Client: An arginine on a helix of my target, a Schistosoma DUF6451 domain-containing protein, sits among the heavy-chain loops of an antibody Fv.

Target: MENVEKFTYLGSIIDEQGGSDADVKARIGKARTAFLQLKNIWNSKQLSTNIKVRIFNTNVKAVLLYGAETWRTTTTTIKKVQVFINSCLRKILNIHWPDTISNSLLWERTNQLPAEEEIRKR

Starting Fv: VH: EVQLVQSGAEVKKPGESLKISCKGSGYTSTDYWIAWVRQMPGKGLEWMGMIYLYNSRIRYSPSFQGQVTISADKSITTAYLQWSSLKASDTAMYYCAREFLRRGIHFEYWGQGTLVTVSS VL: DIVMTQTPLSSPVTLGQPASISCRSSQSLLDDDGYNYLSWLQQRPGQPPRLLIYKVSSRLSGVPDRFSGSGAGTDFTLKISRVEAEDVGVYYCMQDLQLPITFGGGTKVEIK

Predicted structure:
Amino acid sequence: MENVEKFTYLGSIIDEQGGSDADVKARIGKARTAFLQLKNIWNSKQLSTNIKVRIFNTNVKAVLLYGAETWRTTTTTIKKVQVFINSCLRKILNIHWPDTISNSLLWERTNQLPAEEEIRKR
Amino acid sequence: EVQLVQSGAEVKKPGESLKISCKGSGYTSTDYWIAWVRQMPGKGLEWMGMIYLYNSRIRYSPSFQGQVTISADKSITTAYLQWSSLKASDTAMYYCAREFLRRGIHFEYWGQGTLVTVSS
Amino acid sequence: DIVMTQTPLSSPVTLGQPASISCRSSQSLLDDDGYNYLSWLQQRPGQPPRLLIYKVSSRLSGVPDRFSGSGAGTDFTLKISRVEAEDVGVYYCMQDLQLPITFGGGTKVEIK
Repeated sequence: MENVEKFTYLGSIIDEQGGSDADVKARIGKARTAFLQLKNIWNSKQLSTNIKVRIFNTNVKAVLLYGAETWRTTTTTIKKVQVFINSCLRKILNIHWPDTISNSLLWERTNQLPAEEEIRKR
Repeated sequence: EVQLVQSGAEVKKPGESLKISCKGSGYTSTDYWIAWVRQMPGKGLEWMGMIYLYNSRIRYSPSFQGQVTISADKSITTAYLQWSSLKASDTAMYYCAREFLRRGIHFEYWGQGTLVTVSS
Repeated sequence: DIVMTQTPLSSPVTLGQPASISCRSSQSLLDDDGYNYLSWLQQRPGQPPRLLIYKVSSRLSGVPDRFSGSGAGTDFTLKISRVEAEDVGVYYCMQDLQLPITFGGGTKVEIK
């Protein structure tokens, strides 16, 4: 019982004390902070989408996915990461309600792979 | 105001090469995508592919991969559609269309079309 | 590839009467963001296509309110409440959920 928190390789468990979710939430929080610190980059009218996405990959996505190879690769974990990435990418493209594009085309426009694929590669 | 102006109609013979153009104006940024759409005589619309003007990143429809070449010259905000060897079946109207990324709306702006006729 | 099927192929209609055009996709156009990525285009004779409606029911500026869209998943409908002479042309549905972008075969609206 007490070892559940110490054995991150057990996969899904009935009583995930929030450890997997807590780890993912912590990485998302750090990545969100990094994203917000670069607000002037995202709002720049001089930088292309291509350049903004490269900065995102190196300064935000890298923070987000640090240690992702140790995560349990459940649908829930992958979905939370993907939702955060998609939110950032929409802000980079300056796409705001009521406008939106599909997730697939969002990734095509930003040269991104789905989060599941990127995590699997690690 | 955004305009897409395409090159004029073309009459060609099978085996000849051709390059048609789509020039954007009213917006000086190259941070957008231009798509090419084919309409064969009396037929519907077919998406051929698209290009990002900033860096010439291309995505082709599988049906057109290897059949045409899409390219761009960002210095004059122009996209191109090119055939190395035309066939009679390439006879069609070719439209360019622009995605307005900030609103996420595909094909809000269309060029006037370029009629390509390939006959012996 | 997502196949888009339109019915009818031709819709002759009396001036002032309604028209209804159906579009069916081979897979759901609903994305994880809760939106359905279905658009309607109009092509008047001799003109390039014109976007009328995106995301099922959102009209572009300048599109009369007699045009309305509805549907979800795989089944979508464009309605013209009172057809006018200027509405003559071919109407296409289009999915912009994923590449390749695909269109329906078109529905010709004409005055009988």

How are changes judged?

Consultant: Every structure and outcome here is computed, not measured. Each round is compared with the parent sequence, the best design so far. H: and L: mark the binder's heavy and light chains, unprefixed residues are the target's, and numbering is sequential along each chain.

Client: Explain briefly how L:Q98E with L:L99D, in CDR-L3, changes binding.

Consultant: It sharply erodes predicted binding. L:Q98 only grazes the target, while L:L99 rests against L105 and E108, and the variant has no reliable pose. New acids near E108 may be repelled, though neither change is isolated.

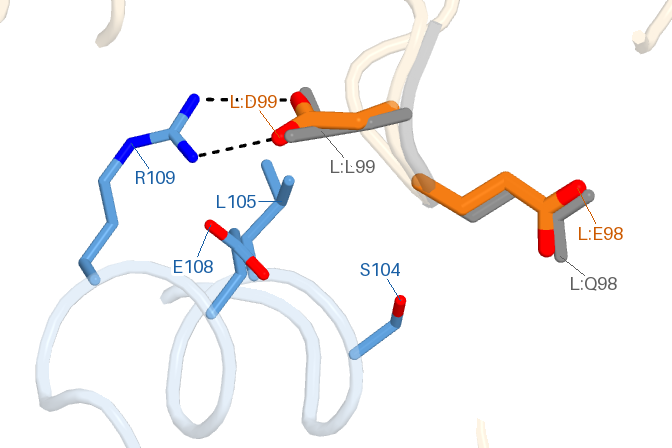
L:Q98E and L:L99D beside S104, L105, E108 and R109, with old side chains gray, new ones orange and target residues blue. Dashes in these pictures mark polar contacts in a single prediction; a bond that most other predictions lack is treated as absent in the text.

Client: Might H:N55Y with L:D33F make this a weaker binder?

Consultant: Yes, much weaker in the prediction. In the parent sequence, H:N55 of CDR-H2 hydrogen-bonds to N50, and L:D33 of CDR-L1 forms a salt bridge with R90. Bulky rings may suit these polar partners poorly, but the variant's placement is too uncertain to tell.

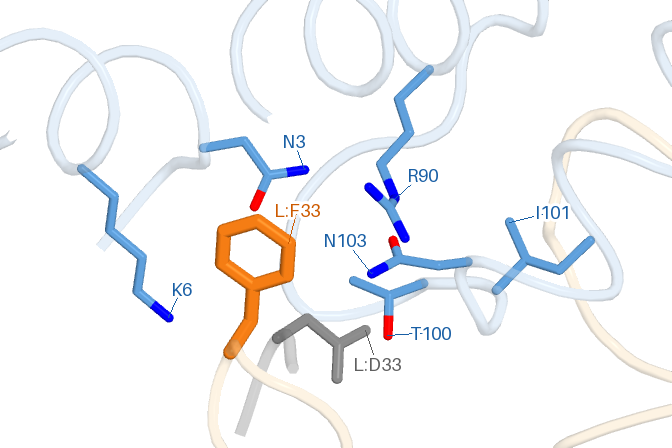
L:D33F with target residues N3, K6, R90, T100, I101 and N103.

Client: Is H:R57K, in CDR-H2, deleterious?

Consultant: Yes, it is predicted to be deleterious. Lysine keeps the hydrogen bonds to N111 and the E108 backbone but loses arginine's packing against N111. H:N55 also lets go of N50, and H:L101 of R109. Arginine's broad, flat tip may offer something beyond charge.

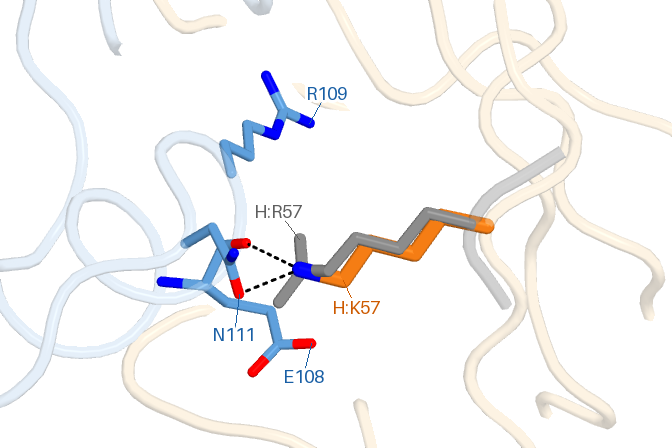
H:R57K beside E108, R109 and N111.

Client: How does H:Y52N, in the same loop, change binding?

Consultant: It greatly erodes modelled binding, leaving no dependable pose. H:Y52 only brushes S48, T49 and N50, so direct contacts don't explain the drop. Perhaps its hydrophobic bulk supports the loop.

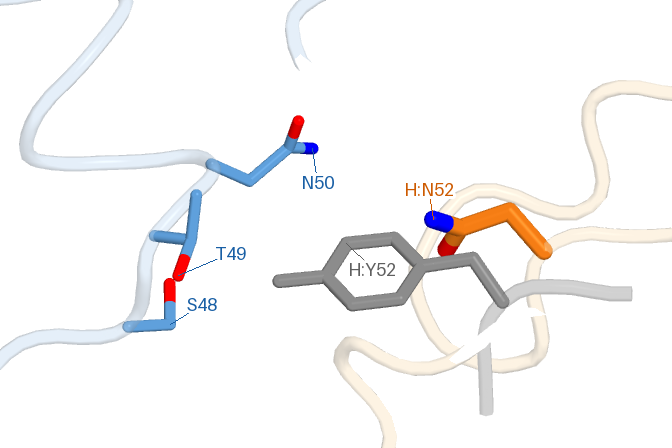
H:Y52N beside S48, T49 and N50.

Client: I wonder whether H:E99R with H:G104E, in CDR-H3, weakens the binder.

Consultant: Yes, it is expected to be far weaker, with no clear docking. H:E99 forms a salt bridge with R109, so arginine there would put like charges together. Glutamate may also crowd the spot where H:G104 skims T100 and I101. Either could be responsible.

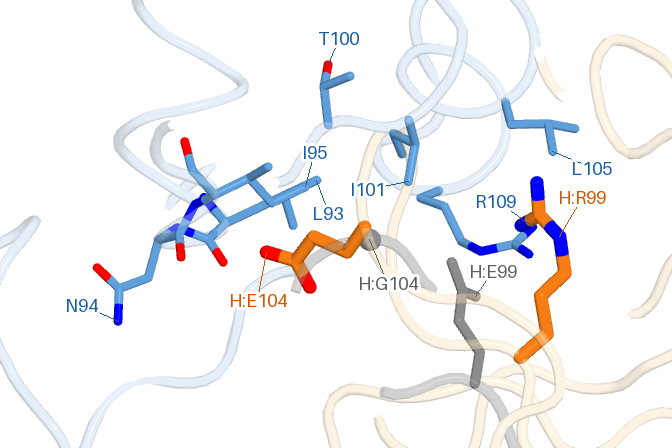
H:E99R and H:G104E laid onto the parent's pose, with L93, N94, I95, T100, I101, L105 and R109.

Client: Is H:Y54T with L:Y37T deleterious?

Consultant: Yes, severely, by prediction. H:Y54 in CDR-H2 lies against S48 and N50, while L:Y37 in CDR-L1 packs and hydrogen-bonds along T100, I101 and S102. Threonine keeps a hydroxyl but lacks tyrosine's reach, which may explain why the variant finds no settled position.

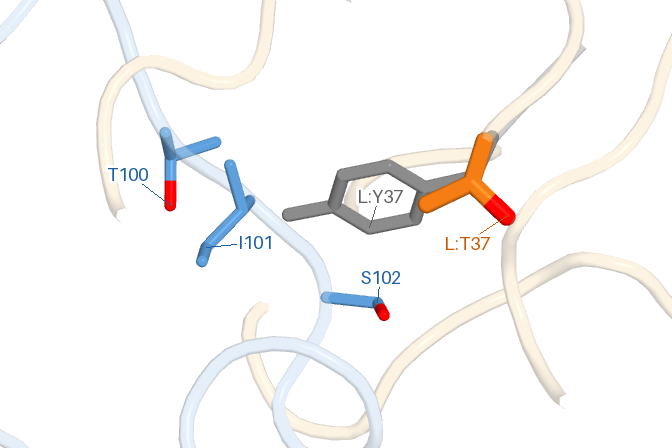
L:Y37T laid onto the parent's pose, with T100, I101 and S102.

Client: Explain how H:D31E with H:R102I changes binding.

Consultant: It erodes computed binding heavily, and the pose becomes unreliable. H:D31 in CDR-H1 fits against S48 and hydrogen-bonds to T49, and H:R102 in CDR-H3 touches N94. A longer acid might overshoot T49, or isoleucine might suit polar N94 poorly.

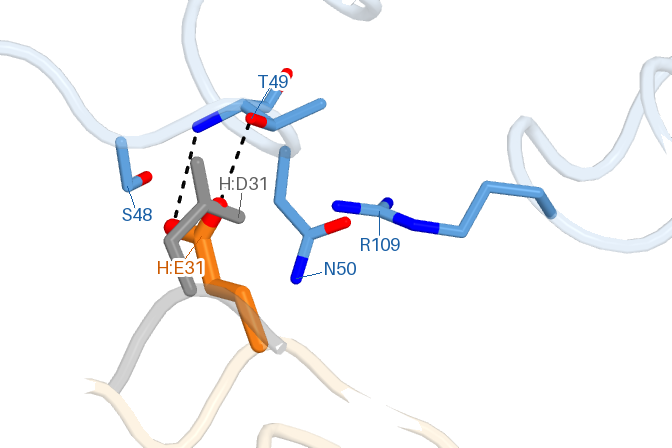
H:D31E beside S48, T49, N50 and R109.

Client: Would H:M50W with H:Y54D, in CDR-H2, make a weaker binder?

Consultant: Not weaker; stronger, in fact, as modelled, so both changes enter the parent sequence. H:M50 lies against R109, whereas tryptophan meets hydrophobic L105. H:D54 trades ring packing at S48 and N50 for a hydrogen bond to S48. Elsewhere, L:Y35 gains contact with W97, and the L:D96 backbone loses its bond to S102. Both new pairings make chemical sense, but the credit can't be divided.

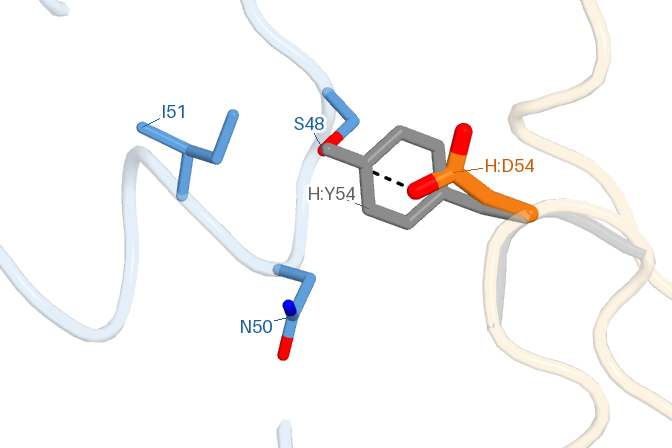
H:Y54D beside S48, N50 and I51.

Client: Is L:Y37I deleterious on its own?

Consultant: Yes, the predicted harm is large, with no trustworthy pose. Isoleucine cannot reproduce tyrosine's hydrogen bonds along T100 to S102. Whether this parent sequence depends on those bonds or accommodates a branched side chain badly is unclear.

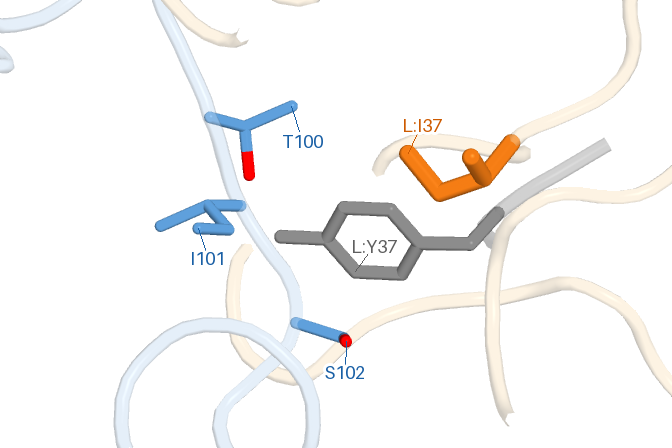
L:Y37I beside T100, I101 and S102.

Client: How does H:Y52I with L:D96N change binding?

Consultant: It leaves predicted binding about as is, so the parent sequence stays. H:Y52, which now hydrogen-bonds to the T49 backbone, gives way to an isoleucine against R109. In CDR-L3, L:N96 remains as marginal to S102 and L105 as the aspartate. R109 loses its bonds to H:E99 and H:H106, and S48 its bond to H:D54. New links from H:D31 to R109 and L:K55 to T100 may compensate.

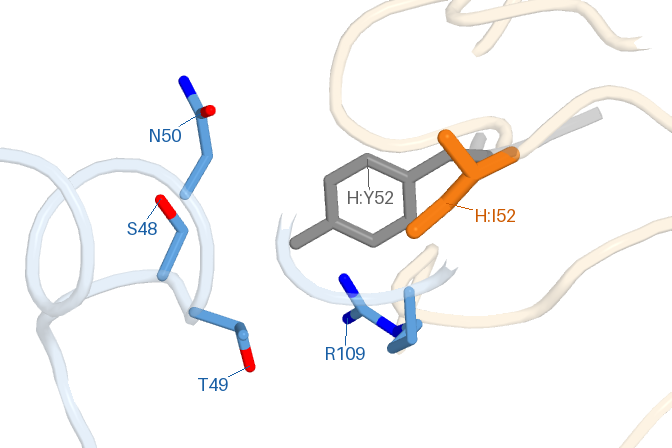
H:Y52I beside S48, T49, N50 and R109.

Client: Could you tell me whether H:G104P weakens the binder?

Consultant: It is predicted to strengthen it, and it joins the parent sequence. Glycine hardly reaches the target, whereas proline nestles against I95 and D99. The H:F100 backbone gains a hydrogen bond to R109 and H:Y52 engages N50, although H:R103 loses its salt bridge with D99 and H:W33 its packing against R109. Proline plausibly fills a gap and stiffens CDR-H3.

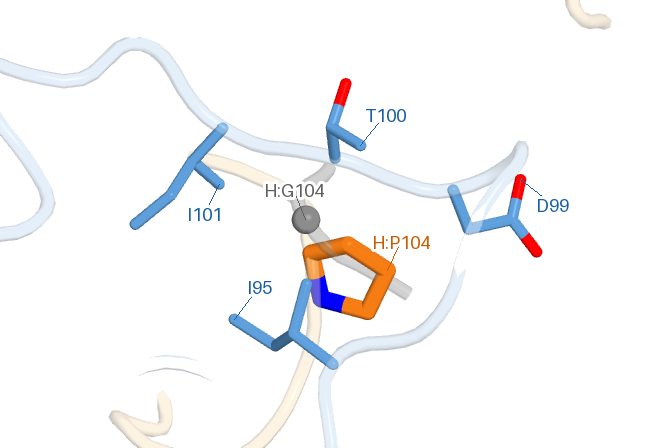
H:G104P beside I95, D99, T100 and I101.

Client: Is L:Y37T with L:L99N deleterious?

Consultant: Yes, strongly so in the prediction, and no convincing pose remains. The changes remove both the ring along T100 to S102 and the leucine against L105 and E108. Asparagine is probably a poor partner for L105, but this round doesn't separate its effect from threonine's.

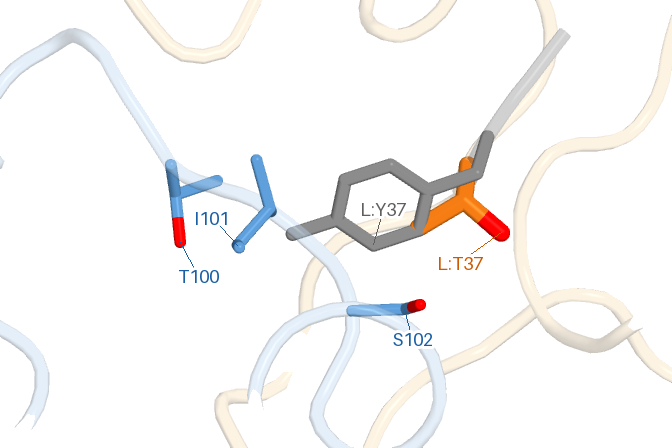
L:Y37T beside T100, I101 and S102.

Client: Explain how H:W33Y with L:Y35R changes binding.

Consultant: It boosts modelled binding, and both changes carry forward. In CDR-H1, H:W33 by now only grazes the target, while tyrosine hydrogen-bonds to the side chain and backbone of E108 and leans on R109. In CDR-L1, L:R35 keeps the packing along W97, P98 and T100, exchanging a hydrogen bond to W97 for one to the P98 backbone. H:W50 and H:R59 also close in on E108, though H:R57 loses a bond to R109 and L:K55 a bond to T100. A better-enclosed E108 may explain the gain, but neither change is tested alone.

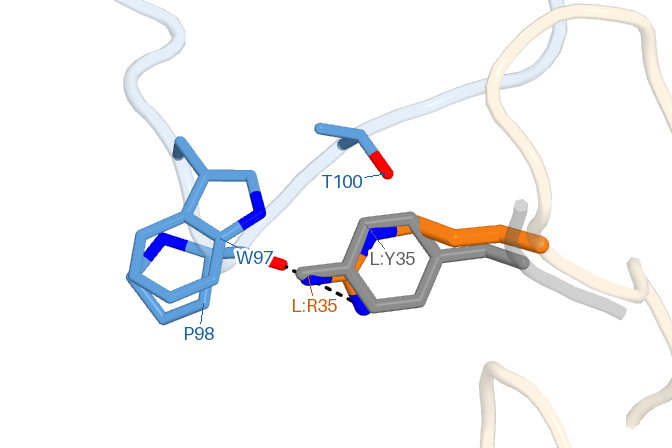
L:Y35R beside W97, P98 and T100.

Client: Might L:Y37A with L:I101V make a weaker binder?

Consultant: Not weaker, just about equivalent by prediction, so neither is kept. Alanine gives up tyrosine's contacts with T100 to S102, and valine in CDR-L3 loses a faint touch on L105. Some heavy-chain contacts with E108 and R109 also go. However, L:D31 gains a hydrogen bond to T100 and L:D32 bonds to N103. Alanine may let CDR-L1 resettle in a way that branched residues don't, although the parent sequence has also changed since those rounds.

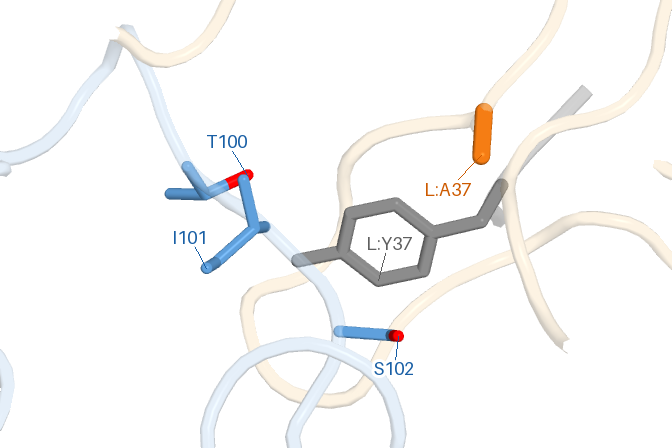
L:Y37A beside T100, I101 and S102.

Client: Is L:Y54L with L:L97G deleterious?

Consultant: No, it is computed to be roughly neutral, and the parent sequence stands. Leucine drops the hydrogen bond from framework residue L:Y54 to D99. L:K55 releases P98 and D99, and L:D31 loses packing against N103, while H:W50 regains L105. In CDR-L3, L:L97 bonds to S102 through its backbone, which glycine does too, so that side chain seems dispensable.

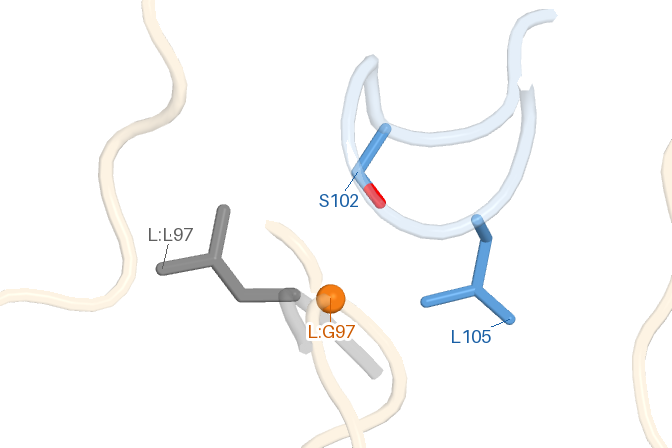
L:L97G beside S102 and L105.

Client: Which design comes out best?

Consultant: The one carrying H:W33Y, H:M50W, H:Y54D, H:G104P and L:Y35R. It is predicted to bind far better than the start, with a confidently modelled interface.

Its sequence: VH: EVQLVQSGAEVKKPGESLKISCKGSGYTSTDYYIAWVRQMPGKGLEWMGWIYLDNSRIRYSPSFQGQVTISADKSITTAYLQWSSLKASDTAMYYCAREFLRRPIHFEYWGQGTLVTVSS VL: DIVMTQTPLSSPVTLGQPASISCRSSQSLLDDDGRNYLSWLQQRPGQPPRLLIYKVSSRLSGVPDRFSGSGAGTDFTLKISRVEAEDVGVYYCMQDLQLPITFGGGTKVEIK

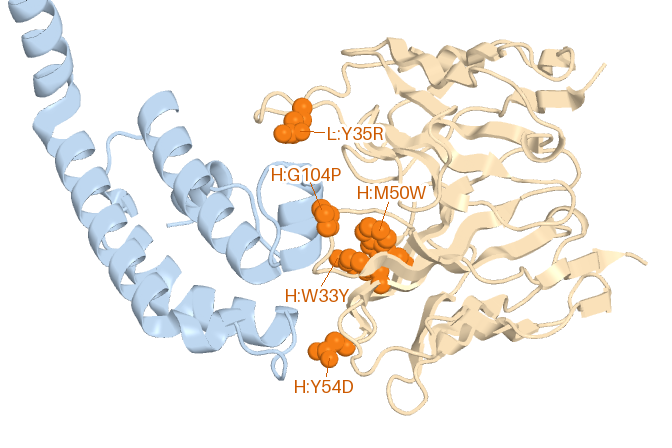
The whole final complex, with the target pale blue, the binder pale orange and side chains that differ from the start as orange spheres.

Client: What does this target want from a binder?

Consultant: The predictions favor surrounding E108 and R109. R109 takes an acid at H:E99 and hydrogen bonds from the CDR-H3 backbone, with H:P104 fitting against I95 and D99. E108 takes hydrogen-bonding aromatics at H:Y33 and H:W50, plus arginines at H:R57 and H:R59.

On one flank, S48 to N50 suit short polar residues at H:D31, H:D54 and H:N55, with a bulky residue at H:Y52. On the other, W97 to L105 suit a long side chain at L:R35, hydrogen bonds from CDR-L1 and a hydrophobic L:L99. L:Y37 supplies some of those bonds, though alanine is tolerated in one pairing.

The predictions argue against lysine at H:R57, asparagine at H:Y52 and isoleucine at L:Y37. Less certainly, because the evidence comes from paired changes, they also disfavor threonine at L:Y37, polar replacements for L:L99 and reversing the charge that faces R109.